# Recognizing the acidic helical face of an Hpt domain

A surface crowded with carboxylates is a difficult one to bind. Aspartate and glutamate are well hydrated, and a partner that covers them must replace the water it displaces with suitably placed charges or hydrogen bonds. The Hpt domain-containing protein from Roseivivax posed this problem: its helices presented a broad acidic face, interrupted by a few small patches of nonpolar side chains.

Target sequence: MQAIRQRFLDGLEERLAEMESLVDLLDDPNSASRVWAEIRMRVHRIAGVAGSLGFAALGARAAQIDNAIEAMPQQGAPLKDATLRAAMDSLLDDIDEILEIESAA

The starting design was a helical minibinder of 90 residues: SHTFRRREMILGTAQREFDRGDDHHFMRSSRAAILLTARFIRSGAAAAHPGEARKVKEGAKVLLADFEKLEPSDAVEKIIAGLREVIRQL

A model of the two together, with the target as the first chain:
């Protein structure tokens, strides 16, 4: 129980770093579709586990982003990109805050 | 490949964010880099991979030098302290 929760938190450290770098790569339109797929894989995992470990708000936001990436049109990405990037920024802020709180405990 | 690029990538990301004045993102990326580097040390992986450890140490020193030029604040001082600590341990 506690070990599973700690492994999740350790993984969030890695996910934060990975997704910071992936979001930075979204500025290159030649790779944006591939980068969103990489982001989606990671938010999908968070969405599947976070709620059961007491991180319900994080899980809900991850699920919203997972669904939004899945619904993304191949050719319409620029129109909805700003909203989805803002949602990612909020997700990364949520992770950053969780890691700060958990490291202080 | 085994996560070898995550630490180099996040340090590079933080540096690019700093260079373009993206304050919020480089602060968050720098905290992520510190946490990931601390795990690299704590797990024993840094001792097992001295070439990678040297690259991570050099990237952290570059980022530290940039942070030392910033106006002091509690958030900046925390990051400076974290960078100094992982550099010391590497």
């Amino acid at each position: 129980m506690q070990a599973i929760r700690q492994r999740f938190l350790d993984g969030l450290e890695e996910r934060l770093a990975e997704m910071e770098s992936l979001v930075d790569l979204l500025d290159d339109p030649n790779s944006a579709s591939r980068v969103w797929a990489e982001i989606r894989m990671r938010v999908h995992r968070i969405a599947g586990v976070a709620g059961s470990l007491g991180f319900a708000a994080l899980g809900a936001r991850a699920a919203q982003i997972d669904n939004a990436i899945e619904a993304m049109p191949q050719q319409g990405a620029p129109l909805k990109d700003a909203t989805l990037r803002a949602a990612m920024d909020s997700l990364l802020d949520d992770i950053d805050e969780i890691l700060e709180i958990e490291s202080a405990a | 490949s085994h996560t070898f690029r995550r630490r180099e990538m996040i340090l590079g990301t933080a540096q690019r964010e700093f260079d373009r004045g993206d304050d919020h993102h480089f602060m968050r990326s720098s905290r992520a880099a510190i946490l990931l580097t601390a795990r690299f040390i704590r797990s024993g992986a840094a001792a097992a991979h001295p070439g990678e450890a040297r690259k991570v140490k050099e990237g952290a020193k570059v980022l530290l030098a940039d942070f030392e030029k910033l106006e002091p604040s509690d958030a900046v001082e925390k990051i400076i302290a974290g960078l100094r600590e992982v550099i010391r341990q590497l």

All structures and binding effects described here were computed, not measured. Each variant was made from the template, meaning the best design up to that point, and compared with it. Mutations always refer to the binder.

## The binder's two facing helices

In the starting model, binder helix 1 ran along the target from Glu14 to Asp24. Helix 2 lay beside it and also reached a second stretch of the target, from Asp89 to Leu99.

The variant R16H/R28Y was strongly disfavored by the calculation. In the template, binder Arg16 paired with target Asp24, while binder Arg28 linked both stretches of the site through salt bridges to target Glu20, Asp89 and Asp93. The variant could not be placed reliably on the target. Loss of positive charge was a plausible cause, although the two mutations could not be judged separately.

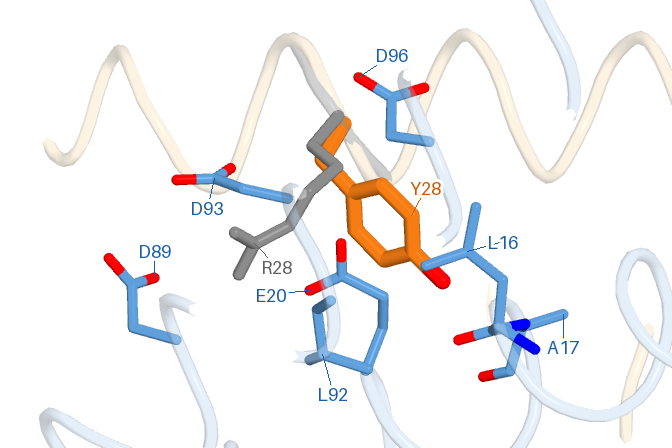
R28Y laid onto the template's pose, with the old side chain gray, the new one orange and target residues, including Glu20, Asp89 and Asp93, blue. Throughout, dashed lines are the polar contacts of just the one model drawn; a bond that most other predictions lack is treated as absent in the text.

R6L/R39M was predicted to destabilize the complex severely. Binder Arg6 had formed salt bridges with target Glu14 and Glu18, and binder Arg39 with target Asp10 and Glu13. Neither leucine nor methionine can pair with a carboxylate, and no dependable binding geometry emerged, suggesting that the starting design relied on at least one of these arginines.

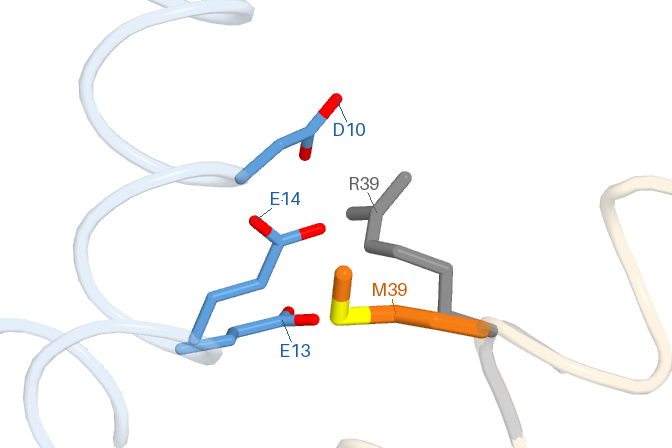
R39M superimposed on the template's pose beside target Asp10, Glu13 and Glu14.

The calculation also heavily disfavored I10Y/R28K. Binder Ile10 had rested against target Ala17 and Glu20, and the variant's position on the target was uncertain. Lysine retained the charge at position 28 but lacked the broad guanidinium group that lets arginine donate hydrogen bonds in several directions. That difference, the bulk of the tyrosine, or both could have been responsible.

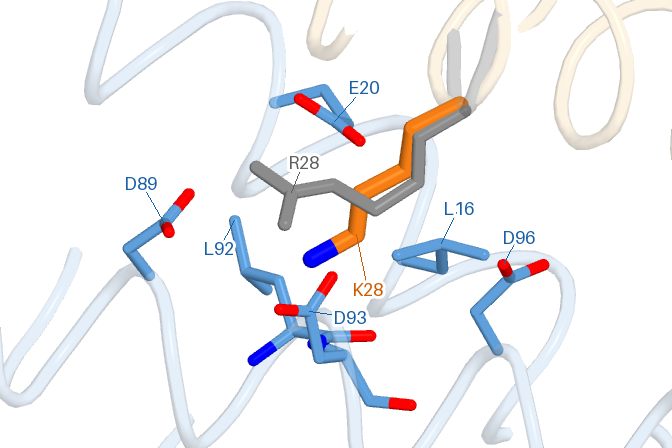
R28K laid onto the template's pose among target Glu20, Asp89, Leu92 and Asp93.

## Along helix 2

L35R was predicted to destabilize the complex, so the starting design remained the template. Binder Leu35 had lain against target Glu13 and Leu99. The arginine formed salt bridges with target Glu13 and Asp96, but the binder adopted a different pose, in which this side chain met target Leu16 and Glu20 and left Leu99. The new ion pairs apparently did not compensate for the rearrangement.

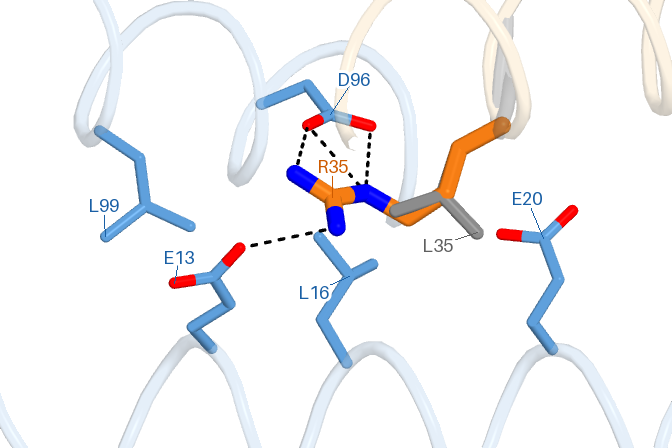
L35R, with the old binder laid onto the new pose, near target Glu13, Leu16, Glu20, Asp96 and Leu99.

H25R was strongly favored by the calculation and became the template. A hydrogen bond from binder His25 to target Asp89 gave way to a salt bridge with the same residue. Histidine is mostly uncharged near neutral pH, so arginine probably offered this carboxylate a stronger partner, enough to outweigh the proximity of target Arg85.

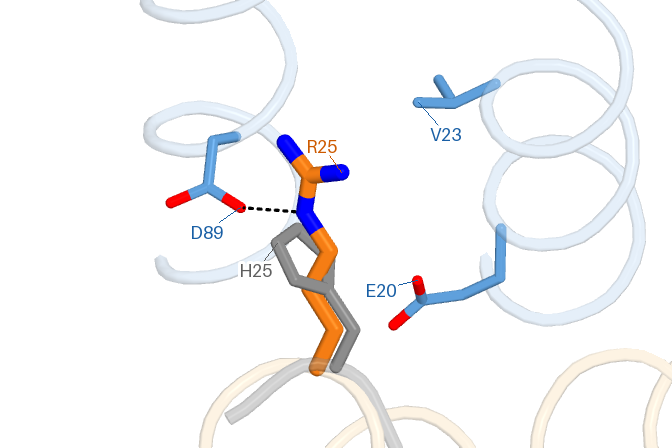
H25R with target Glu20, Val23 and Asp89.

On this new template, L35K was predicted to be strongly destabilizing. The leucine's contacts with target Glu13 and Leu99 had no identifiable replacement, because the model gave no trustworthy arrangement of the two proteins. Positive charge alone seemed insufficient at this position, despite its acidic surroundings.

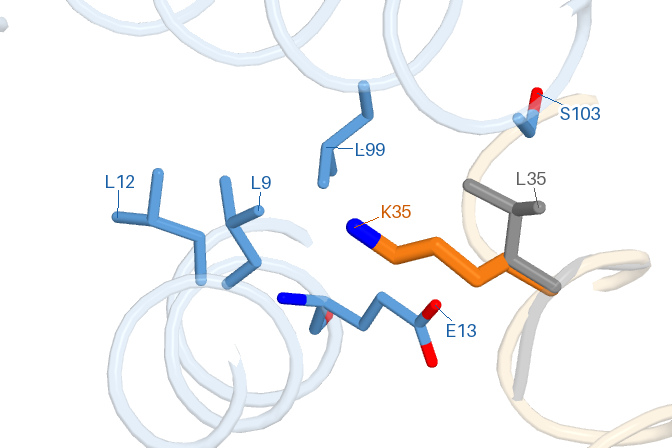
L35K overlaid on the template's pose near target Leu9, Leu12, Glu13 and Leu99.

L35N, too, was disfavored by a wide margin and was not kept. Asparagine is close to leucine in size, but its polar amide would be a poor substitute for hydrocarbon against target Leu99. With no reliable pose to inspect, that explanation remained an inference.

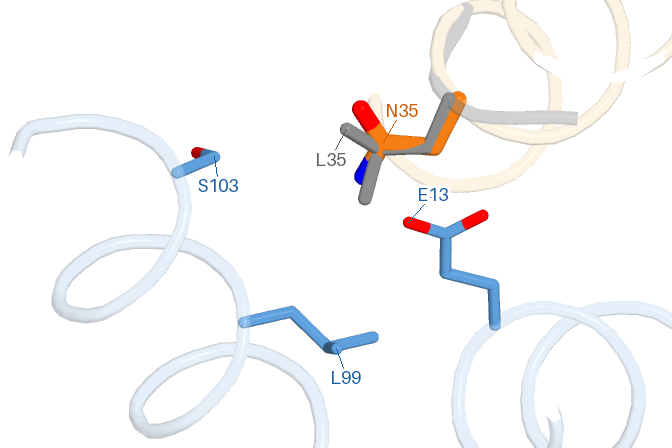
L35N overlaid on the template's pose beside target Glu13, Leu99 and Ser103.

E17Q/L35R was predicted to stabilize the complex, and both mutations were carried forward. Binder Glu17 had sat close to the like charge of target Glu20, and glutamine turned that encounter into a hydrogen bond. Binder Arg35 now preserved the leucine's packing against target Glu13 and Leu99 while forming salt bridges with target Glu13, Asp96 and Glu100.

The same arginine had been disfavored when introduced alone into the starting design. Binder Arg25, Gln17 or both may have held the helices in a pose that could accommodate it, but this variant did not reveal how much of the gain belonged to each new mutation.

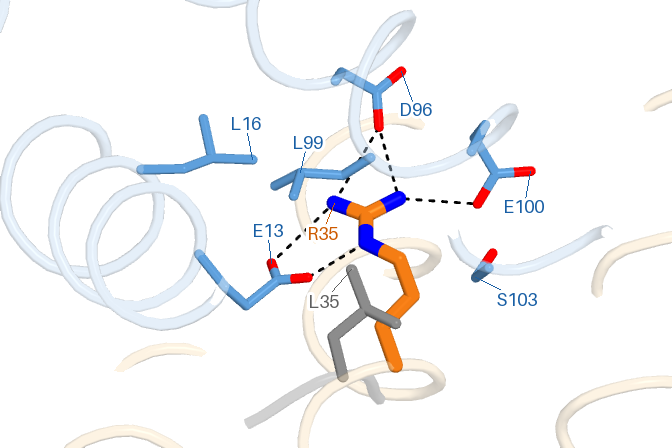
L35R among target Glu13, Asp96, Leu99 and Glu100.

The calculation favored A32I/F67V, which became the template in turn. Binder Ala32 had only grazed target Glu13 and Leu16, whereas isoleucine settled against target Leu16, Ala17 and Glu20. Nearby, binder Arg31 gained packing against target Asp96, while binder Ile10 lost contact with target Ala17 and binder Ser29 lost its hydrogen bond to target Glu20. Better coverage of the nonpolar patch was the most visible explanation. Position 67, in helix 3, had no persistent target contact before or after, though an effect through the binder's fold could not be excluded.

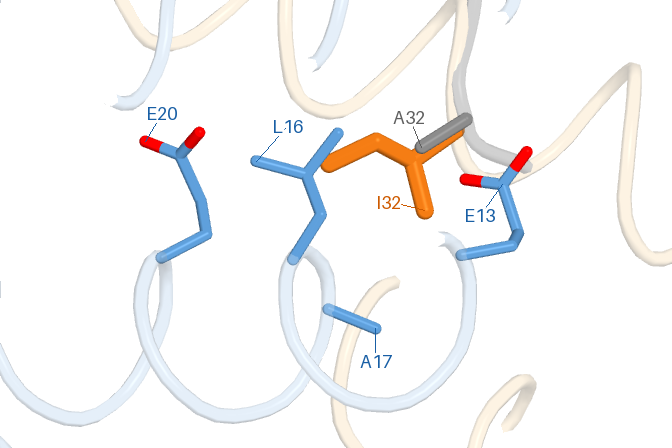
A32I with target Glu13, Leu16, Ala17 and Glu20.

R35H was disfavored by the calculation, and the template kept its arginine. Histidine still lay against target Glu13 and Leu99, but a hydrogen bond to target Glu100 was all that replaced the salt bridges at this position. Binder Arg39 gained an ion pair with target Glu13 without making up the difference. In this setting, the charge and reach of binder Arg35 appeared to contribute beyond its packing.

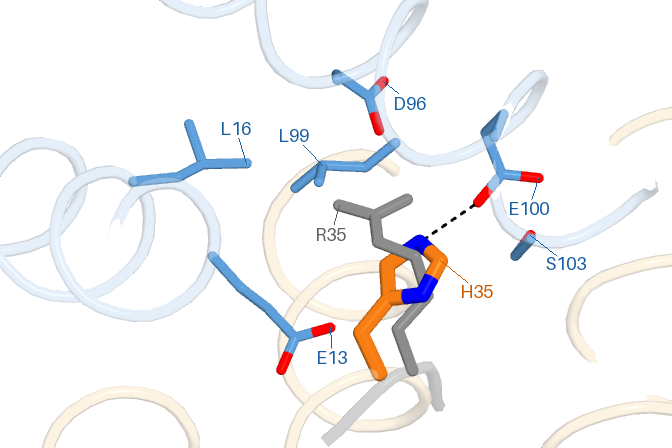
R35H near target Glu13, Asp96, Leu99 and Glu100.

## Helix 1 and the rim of the site

M9T/R16N left the predicted stability essentially unchanged and was not adopted. Binder Met9 had covered target Ala17, Glu18 and Ser21, of which threonine only brushed the serine. Binder Asn16 made no lasting contact in place of the salt bridge to target Asp24. The contacts did not explain this tolerance, although binder Arg20 offered that aspartate another partner.

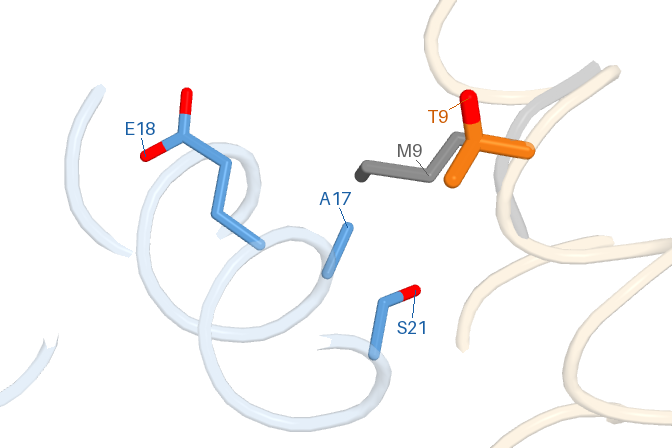
M9T beside target Ala17, Glu18 and Ser21.

R6L/R39M, made again on the current template, was neither favored nor disfavored by the calculation, and the template stood. The salt bridges at both positions disappeared, but binder Leu6 still touched target Glu14 and Glu18, and binder Met39 lay against target Asp10 and Glu13. The contrast with the severe penalty in the starting design suggested that interactions acquired elsewhere had made these outer ion pairs dispensable.

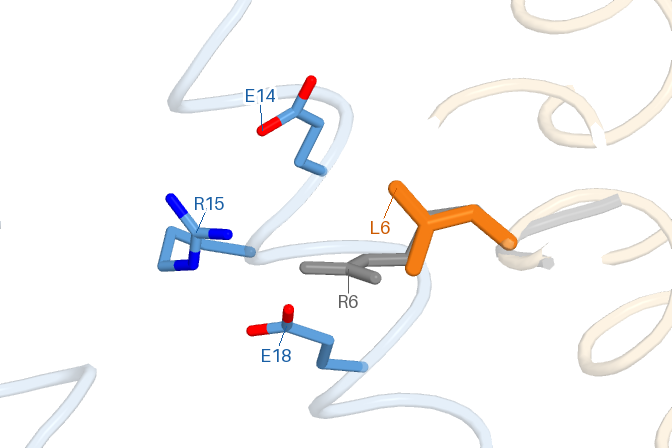
R6L with target Glu14, Arg15 and Glu18.

E52Q had no appreciable effect in the calculation and was set aside. Neither side chain at this helix 3 position engaged the target. Removing a negative charge away from the interface thus seemed to offer little, even against so acidic a partner.

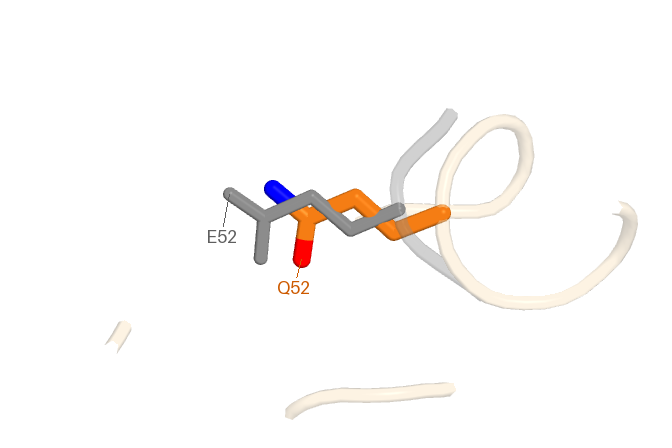
E52Q, with no target residue close enough to be drawn.

The calculation was similarly indifferent to I10Q, which was not retained. Binder Ile10 had rested on target Glu20, while glutamine made only glancing contact with target Ala17, Glu20 and Ser21. The neighboring binder Met9 also lost its packing. Close nonpolar contact along this part of helix 1 apparently contributed little in this template.

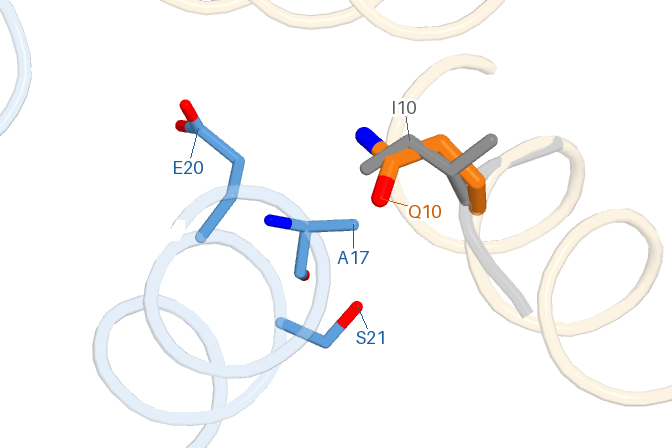
I10Q beside target Ala17, Glu20 and Ser21.

## The center and the periphery

R28Y alone was predicted to destabilize the complex greatly and was rejected. In the template, binder Arg28 formed salt bridges with target Glu20, Asp89 and Asp93, donated a hydrogen bond to the Asp89 backbone, and lay along target Leu92 and Asp96. With tyrosine, no credible pose was found. A rigid, neutral ring presumably could not satisfy this cluster of carboxylates, and the interactions gained elsewhere did not rescue it.

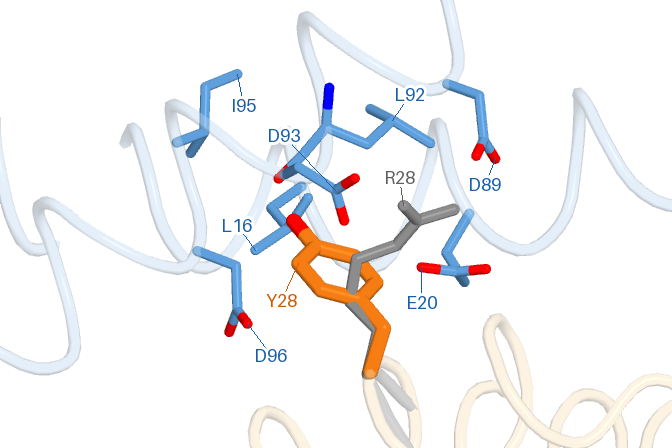
R28Y laid onto the template's pose among target Glu20, Asp89, Leu92, Asp93 and Asp96.

R39A was predicted neither to stabilize nor to destabilize the complex, leaving the template as it was. Alanine gave up the arginine's salt bridges to target Asp10 and Glu14 and its hydrogen bond to the Asp10 backbone. Ion pairs at the edge of an interface compete with water, which may explain why these were worth little once the rest of the binder was well anchored.

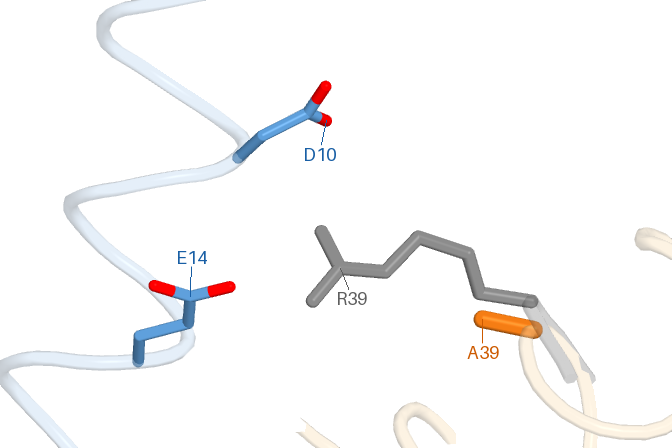
R39A near target Asp10 and Glu14.

For R6L alone, predicted stability again matched the template's, and the mutation was not kept. Leucine remained against target Glu14 but formed no salt bridge there or with target Glu18. Relief of the repulsion from target Arg15 may have offset part of that loss.

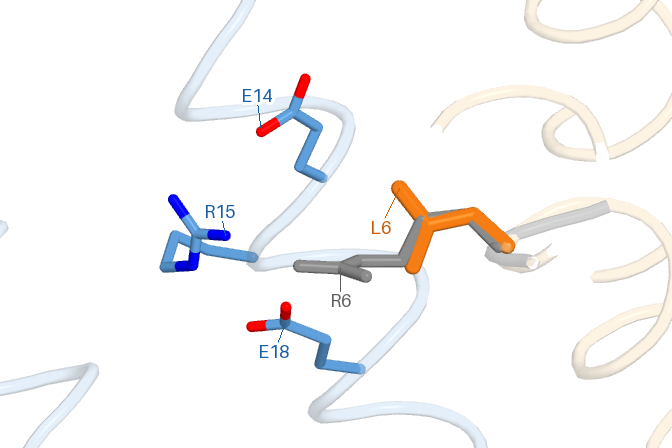
R6L beside target Glu14, Arg15 and Glu18.

R7I was neutral in the calculation and was not carried forward. Although binder position 7 belonged to helix 1, neither arginine nor isoleucine there maintained contact with the target, so there was presumably little to lose.

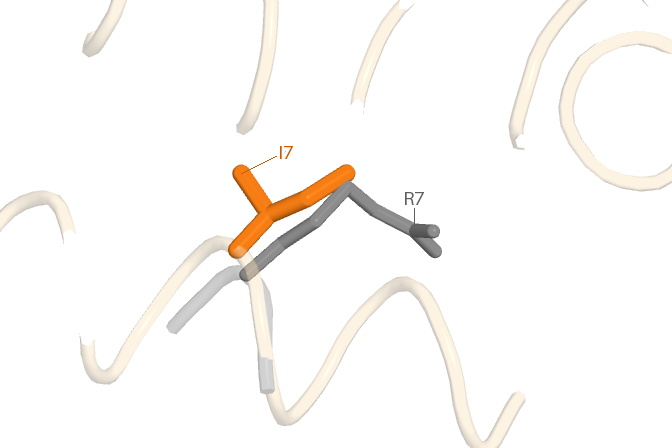
R7I, with no target residue near enough to show.

S1N/D23Y made no meaningful difference to predicted stability, and the template was retained. Binder position 1 lay in a terminal loop and position 23 in helix 2, and neither engaged the target consistently before or after mutation.

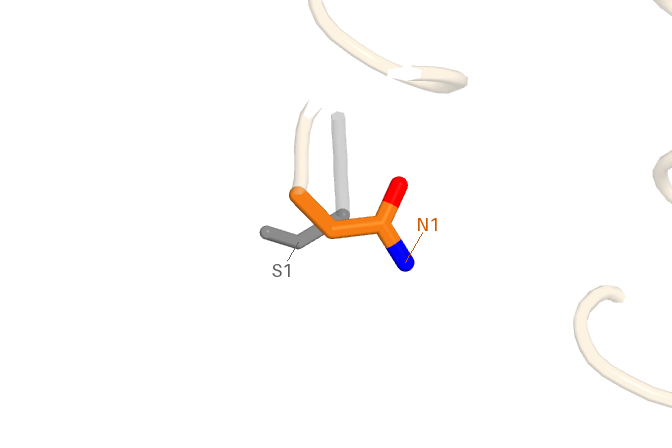
S1N, with no target residue within drawing distance.

## The assembled interface

The best design overall carried E17Q/H25R/A32I/L35R/F67V. It was strongly favored by the calculation over the starting design, and its interface was predicted with confidence.

Final sequence: SHTFRRREMILGTAQRQFDRGDDHRFMRSSRIAIRLTARFIRSGAAAAHPGEARKVKEGAKVLLADVEKLEPSDAVEKIIAGLREVIRQL

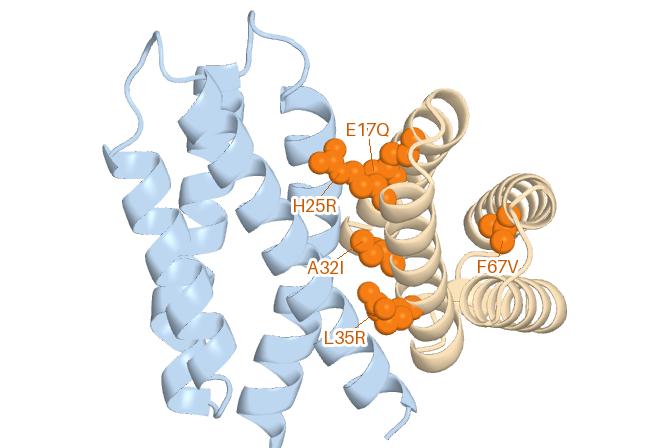
The whole final complex, with the target pale blue, the binder pale orange and the side chains that differ from the start shown as orange spheres.

## What this surface asked of a binder

The predictions favored an interface built around binder helix 2, with arginines placed against particular carboxylates. Binder Arg28 spanned target Glu20, Asp89 and Asp93, and every variant that replaced it was strongly disfavored, although only tyrosine was tested alone. Arginine at binder position 25, facing target Asp89, gave the clearest gain attributable to a single mutation.

At binder position 35, the favored designs kept contact with target Leu99, using either leucine or, in the company of binder Arg25 and Gln17, an arginine that also reached the surrounding acids. Lysine, asparagine and histidine were each disfavored there. The predictions also favored a neutral hydrogen-bonding side chain at binder position 17, in place of an acid beside target Glu20, and a larger aliphatic one at position 32, over target Leu16 and Ala17. Each of these was tested only alongside another mutation.

Binder positions 6, 9, 10, 16 and 39 tolerated the substitutions tried once those features were present. The changes to avoid were removing the central arginine, stripping outer salt bridges from a design with little other support, and adding charge at the expense of packing or pose.